Fitting a Minibinder to a DUF4376 Protein

A protein surface that mixes small hydrocarbon side chains with exposed charges poses a chemical problem: a binder has to cover the greasy parts without stripping water from charged groups it cannot pair. The target here, a DUF4376 domain-containing protein from Hyphomicrobiales, offered such a surface to a helical minibinder of 76 residues.

Target sequence: MSWALIIDDTVHEVFAEKPVLHPSLDLVEVASDVEPGWRRINGVIAPPPDPTLEERRTALIAAVGFIANRMVAEGAPYLGQRIALDEGSRADITGMATTAVAAAGGAVPWPESYSLGWITQANSRLALPTPADGLALAAAVGDYYARIRQHARTLKDVLIAATDEAALHAIDITAGWPDE

Starting binder: SEEKLKELIEELIEEVAKRNPEAGEKVMAYFYNGHLVASRHLILKLAEETDDPEVKKILEELAELVEELIEEEEKQ

Backbone model:
Amino acid sequence: MSWALIIDDTVHEVFAEKPVLHPSLDLVEVASDVEPGWRRINGVIAPPPDPTLEERRTALIAAVGFIANRMVAEGAPYLGQRIALDEGSRADITGMATTAVAAAGGAVPWPESYSLGWITQANSRLALPTPADGLALAAAVGDYYARIRQHARTLKDVLIAATDEAALHAIDITAGWPDE
Amino acid sequence: SEEKLKELIEELIEEVAKRNPEAGEKVMAYFYNGHLVASRHLILKLAEETDDPEVKKILEELAELVEELIEEEEKQ
Repeated sequence: MSWALIIDDTVHEVFAEKPVLHPSLDLVEVASDVEPGWRRINGVIAPPPDPTLEERRTALIAAVGFIANRMVAEGAPYLGQRIALDEGSRADITGMATTAVAAAGGAVPWPESYSLGWITQANSRLALPTPADGLALAAAVGDYYARIRQHARTLKDVLIAATDEAALHAIDITAGWPDE
Repeated sequence: SEEKLKELIEELIEEVAKRNPEAGEKVMAYFYNGHLVASRHLILKLAEETDDPEVKKILEELAELVEELIEEEEKQ
């Protein structure tokens, strides 16, 4: 026989001998095979079942979302630098690209504030001497962001379509991302 | 913060999944479904079983991070 500390109907810790703990703690004598992570349901302490197919699918879909968010936080590679991809940075790139189009068409000059360079994630300046340089940055960074979103969607679609554990296991959610 | 801790845990779970897909999937399933104590216990069992010292080190670090997350959530 062993002793289990129960928190929220979950075995948190198991002791070979009755521990000296605060009397308000839920301490229960249990069979010696009980392990942390076992759950108490209707007074019965049992091992957690293996995750269901749907629990495994849900976890993999969430993990795809996490990977995508991490890649956005790391920024887009461009000319040996990382360009920030947060929502504000993407809006700023759009504004620069719009100005670059207008400047290329002669409607406005290419502002000195852009020609001084794009401030990278590492706080360096990536030169944009002409509107064409600005458009090249915007196109490359925009495509990188779109590829993250496309790959995340593709992985989620195949995870949703998987019909058994073998099919889920065959899907490598860590592969195929841009700049891998 | 709790969000940063979850991010670190998720990164290490991915490393486990790359090296041992079956183990990584089970850990992911427990973790993402809120079974943190079961997840940590499974991670420690896998660390005892593996002969790969790189995988063992990753699993031990992962177990420590999951324990920190358990403690953070218990404070709330």

Every structure, and every verdict on binding, was computed rather than measured. Each trial changed the current lead, initially the starting binder, and only changes that produced a new lead were carried forward.

Trial 1 made E11->A + E25->K + E74->D. Binder E11 had rested against target F66, while E25 and E74 hydrogen-bonded to target H169 and H12, respectively. The predicted complex was far looser than the starting one. No reliable pose emerged, leaving the responsible change unknown.

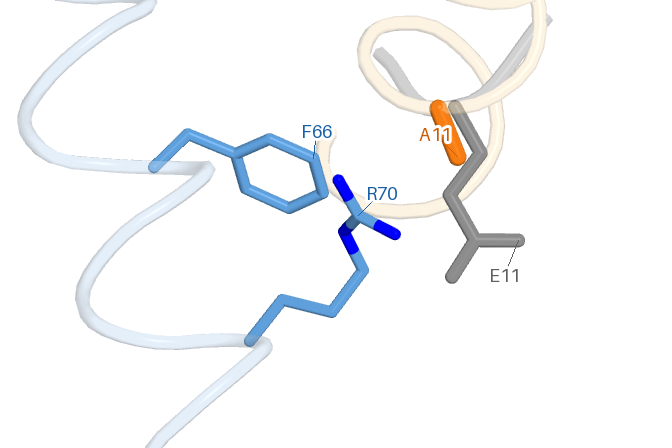
E11->A near target F66 and R70, with the old side chain gray, the new one orange and target residues blue. Only one of the repeated predictions is pictured each time, with dashes for its possible hydrogen bonds; only those that persist from model to model count as bonds in the text.

Trial 2 paired E11->Q + A38->N, at positions touching target F66 and G37. Predicted affinity sank far below the current lead's. The binder could not be placed confidently, though asparagine may have crowded a spot where alanine fitted against glycine.

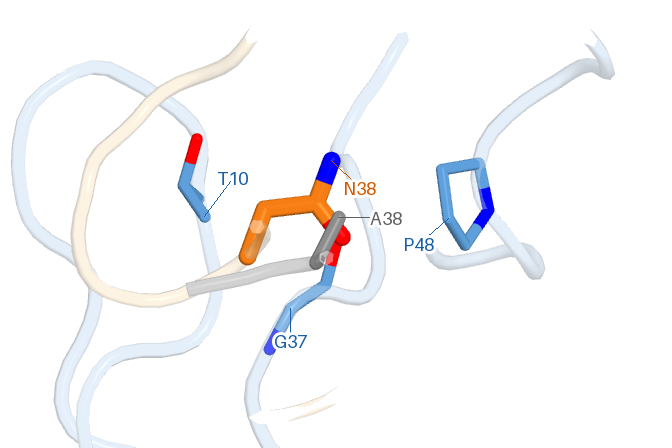
A38->N beside target T10, G37 and P48.

Trial 3 tried V37->H, replacing a valine nestled among target T10, H12, P36 and G37. The computed verdict was destabilizing for binding. The new contacts were uncertain, but a larger, polar ring plausibly suited this niche less than compact valine.

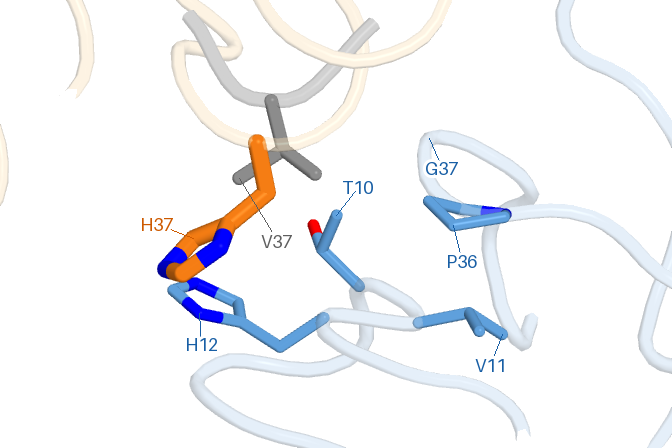
V37->H among target T10, H12, P36 and G37.

Trial 4 combined E10->F + E25->Q. The first glutamate had lain against target F66, and the second had hydrogen-bonded to target H169. The modelled complex was far tighter, and this became the current lead. Binder F10 spread across target A63, F66 and I67, a hydrophobic patch that probably suited a ring better than a carboxylate. Binder Q25 kept the histidine bond and added one to the backbone of target L168, plausibly because an amide can donate hydrogen bonds. Neither change could be credited alone.

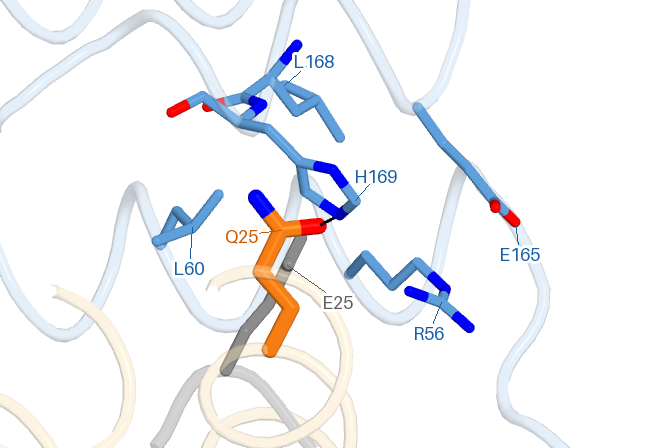
E25->Q near target E165, L168 and H169.

Trial 5 made E14->D + A29->P + N33->A, where the old residues touched target T174, P51 and, faintly, E55. Computed affinity fell far below the current lead's. Binder D14 formed a salt bridge with target R70, but the pose shifted, breaking binder E22's bridge to target R56 and Q25's bond to target H169. Proline, which lacks a backbone NH, may have distorted the second helix.

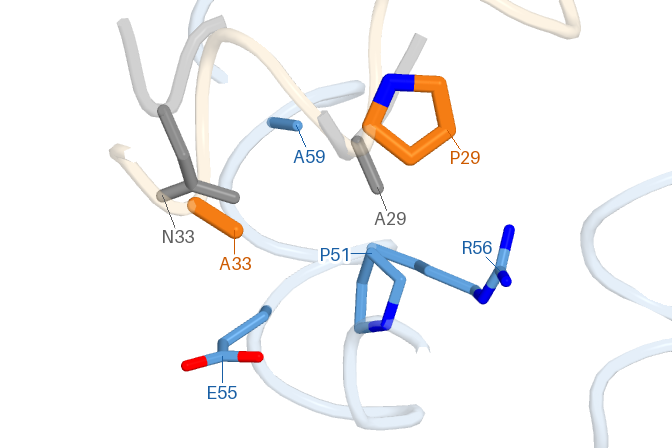
A29->P + N33->A beside target P51, E55, R56 and A59.

Trial 6 introduced E22->T + Y30->M + H41->K. Binder E22 had paired with target R56 and H169, Y30 had leaned on target P48 and P51, and H41 had touched target E35, G37 and P48. The set was predicted to be strongly destabilizing. No dependable pose remained to explain it, though two rings and a salt bridge had been removed together.

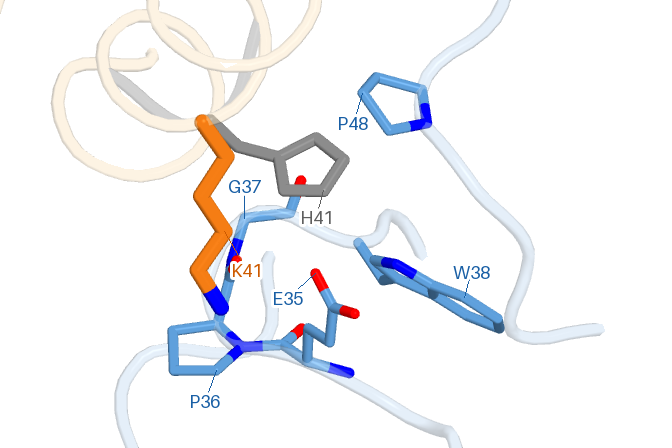
H41->K near target E35, G37 and P48.

Trial 7 tested F10->V + H35->F. Binder F10 had covered the patch around target F66, and H35, in a loop, had touched target R39. The predicted complex was much looser. Its geometry was unresolved, but valine may have been too short to span the patch.

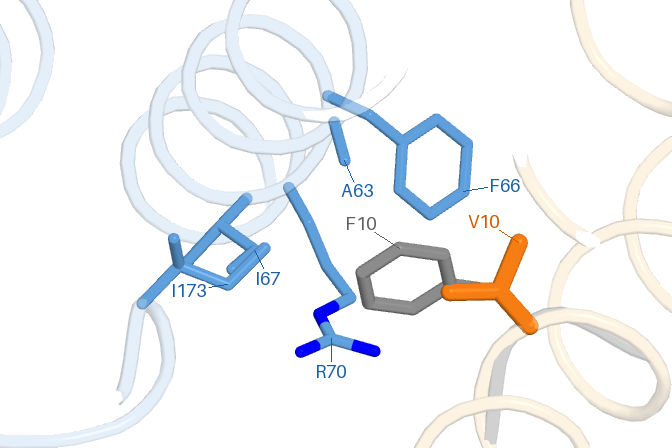
F10->V facing target A63, F66 and I67.

Trial 8 made E22->L alone. This glutamate bridged to target R56 and hydrogen-bonded to H169, but also sat near the target's acidic D50 and E165. Expected affinity dropped far below the current lead's. Leucine only grazed the two former partners, and binder Q25 lost its histidine bond. Those polar links apparently outweighed any relief from charge repulsion.

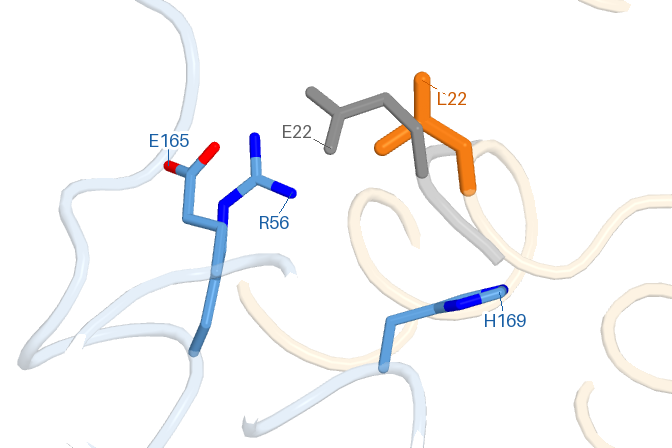
E22->L beside target R56, E165 and H169.

Trial 9 joined F10->W + E14->D. The phenylalanine had touched target A63, F66 and I67, and the glutamate target T174. The prediction was destabilizing for binding. Tryptophan lost I67, and although aspartate bridged to target R70, binder Y30 and H41 both left target P48. The new pair may have seated the binder less well.

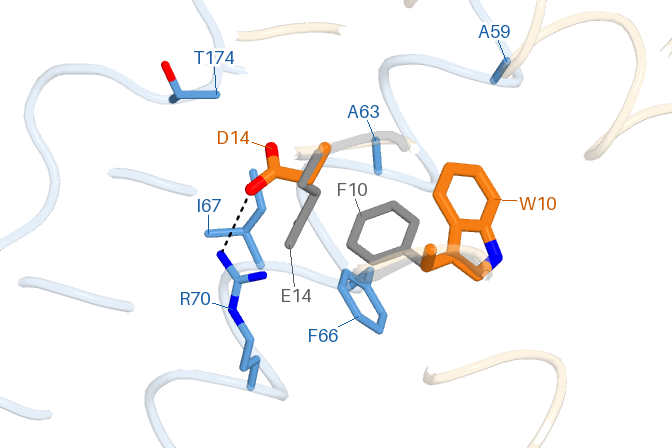
F10->W + E14->D near target F66, I67, R70 and T174.

Trial 10 made K26->M + Y32->I + A38->Q. Binder K26 had bridged to target D50, Y32 had covered target A59 and A62, and A38 had met target G37. The modelled complex was far looser, with no trustworthy pose. Losing a charge pair, losing a ring and crowding the glycine were all possible causes.

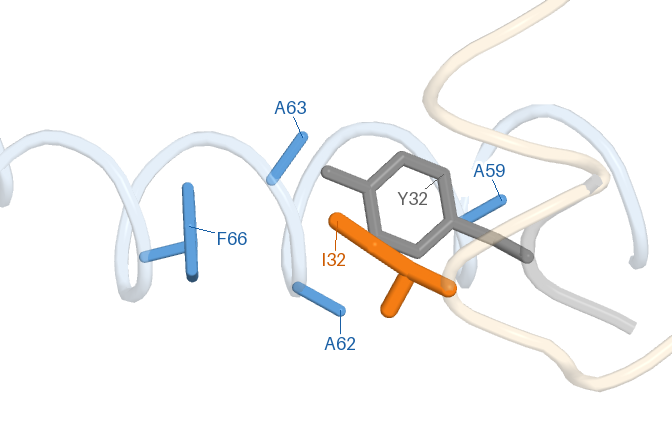
Y32->I facing target A59, A62, A63 and F66.

Trial 11 used E22->K to reverse the charge of the residue paired with target R56 and H169. Predicted affinity fell below the current lead's. Lysine merely brushed H169, and binder Q25 again lost its bond there. No salt bridge to the nearby target acids appeared to compensate.

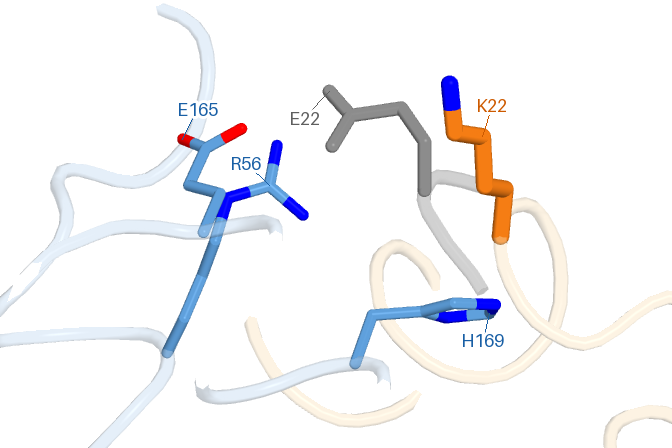
E22->K near target R56, E165 and H169.

Trial 12 tried E11->R, at a glutamate that now only skimmed target R70. The computed effect was destabilizing. The new arginine lay against R70, while binder E22 lost its salt bridge and Y30 its hydrogen bond to the backbone of target P49. Adjacent positive charges may have disturbed the fit.

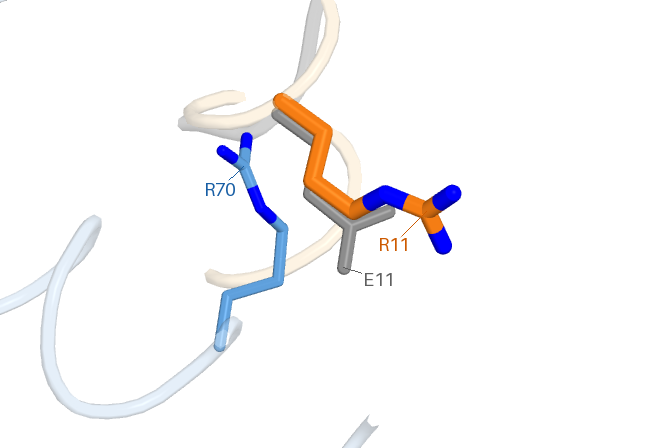
E11->R beside target R70.

Trial 13 combined Y32->Q + V37->L. The tyrosine had rested on target A59 and A62, and the valine on target P36. The complex was predicted to be much looser. Glutamine kept only A59, and leucine touched target H12 instead of P36. A flexible amide probably covered the alanines poorly, though the longer leucine could also have contributed.

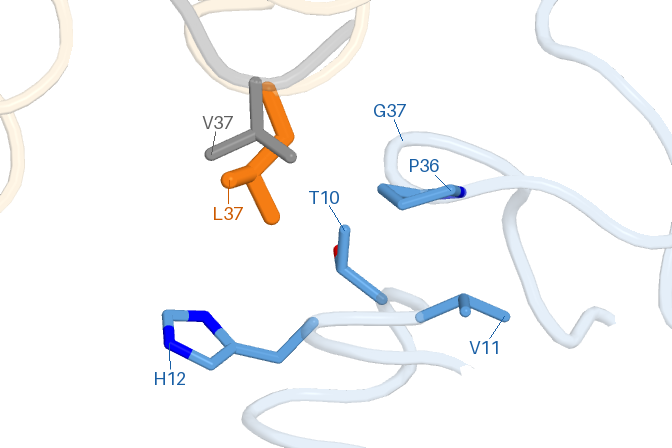
V37->L among target T10, H12 and P36.

Trial 14 made E22->V, again replacing the partner of target R56 and H169. Modelled affinity sank far below the current lead's. Valine scarcely reached H169, and binder Q25 lost its bond to that histidine, as with leucine and lysine. The glutamate seemed to steady a small polar network.

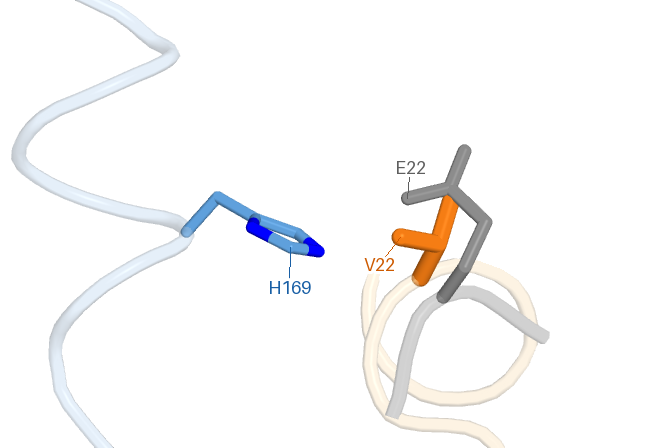
E22->V beside target H169.

Trial 15 tested Y32->F, removing the hydroxyl from the ring on target A59 and A62. The predicted verdict was stabilizing, making this the current lead. Phenylalanine kept both contacts and added target A63 and F66, while binder K6 also reached F66. Without a hydroxyl needing water or a partner, the ring could probably settle further onto this nonpolar surface.

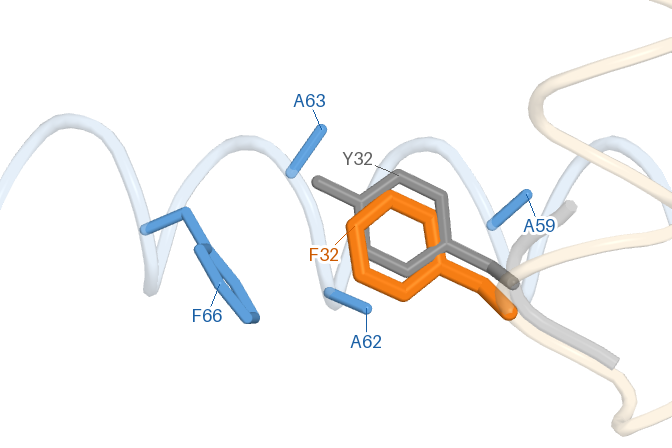
Y32->F facing target A59, A62, A63 and F66.

Trial 16 made A29->I + H35->N + D51->E. Binder A29 had touched target P51 and R56, H35 had touched target R39, and D51 had no consistent partner. The computed complex was tighter, and all three changes entered the current lead. Isoleucine extended to target A59 and L60, asparagine hydrogen-bonded to target T10, and binder E51 still lacked a steady contact. Fuller packing, the new bond or both probably helped.

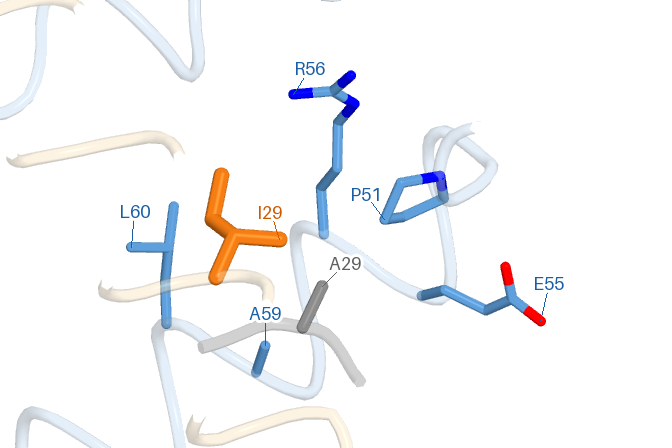
A29->I among target P51, R56, A59 and L60.

Trial 17 paired M28->F + F32->K. The methionine had touched target A63 and I173, and the phenylalanine had covered the target's three alanines and F66. Expected affinity fell far below the current lead's. No convincing pose emerged. Putting a charge on that nonpolar patch was probably costly, and a rigid ring may not have fitted methionine's space.

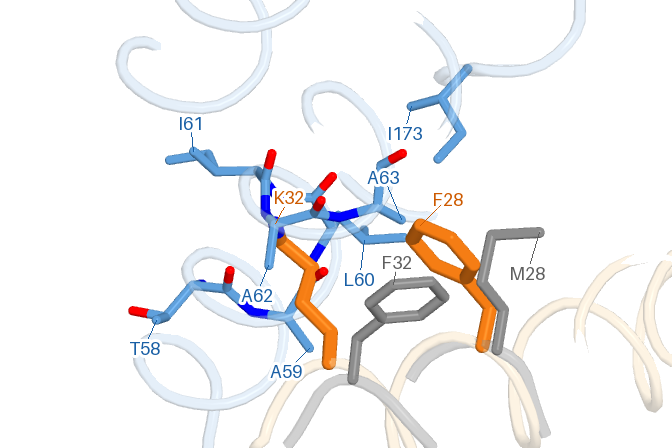
M28->F + F32->K near target A59, A62, A63 and I173.

Trial 18 made K4->E + N33->M. Binder K4 had no lasting contact, and N33 only grazed target P51, E55 and A59. The pair was predicted to destabilize binding. Methionine settled against P51 and E55, but binder H41 and L42 left target P48, and binder E74 lost its bond to target H12. Closer local packing may have cost contacts elsewhere, though the charge reversal was never isolated.

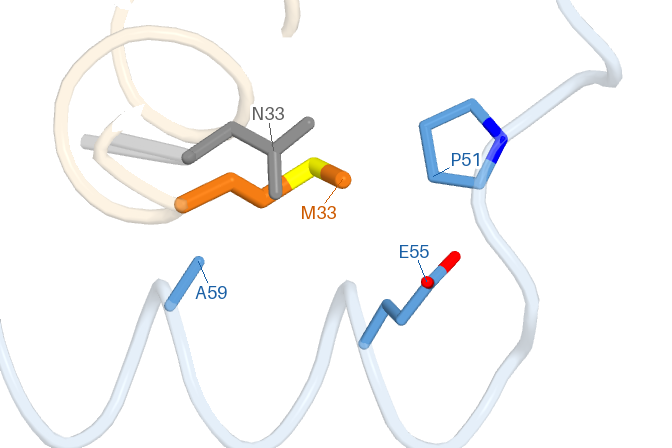
N33->M beside target P51, E55 and A59.

The best design overall came from trial 16 and carried E10->F + E25->Q + A29->I + Y32->F + H35->N + D51->E. It had a confidently modelled interface and was predicted to bind far better than the starting binder.

Final binder: SEEKLKELIFELIEEVAKRNPEAGQKVMIYFFNGNLVASRHLILKLAEETEDPEVKKILEELAELVEELIEEEEKQ

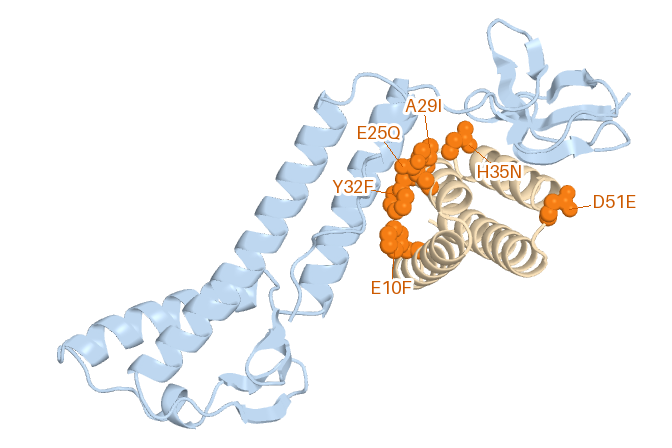
The final complex, with the target pale blue, the binder pale orange and side chains that differ from the start as orange spheres.

Against this target, the predictions favored hydrophobic side chains along the target helix bearing A59, A63 and F66: phenylalanine at binder positions 10 and 32, isoleucine at 29 and the retained methionine at 28. Around that core they favored polar partners, with binder Q25 bonding to target H169 and N35 to target T10, and a compact valine at binder position 37. Glutamate beat every replacement tried at binder position 22, although it was not among the final interface contacts. Of the changes kept, only Y32->F was tested alone.

The predictions argued against histidine at binder position 37 and arginine at 11, beside target R70. More tentatively, since these came with other changes, they disfavored polar or charged replacements for the ring at binder position 32, smaller or bulkier residues than phenylalanine at 10, proline at 29, and larger side chains than alanine at 38.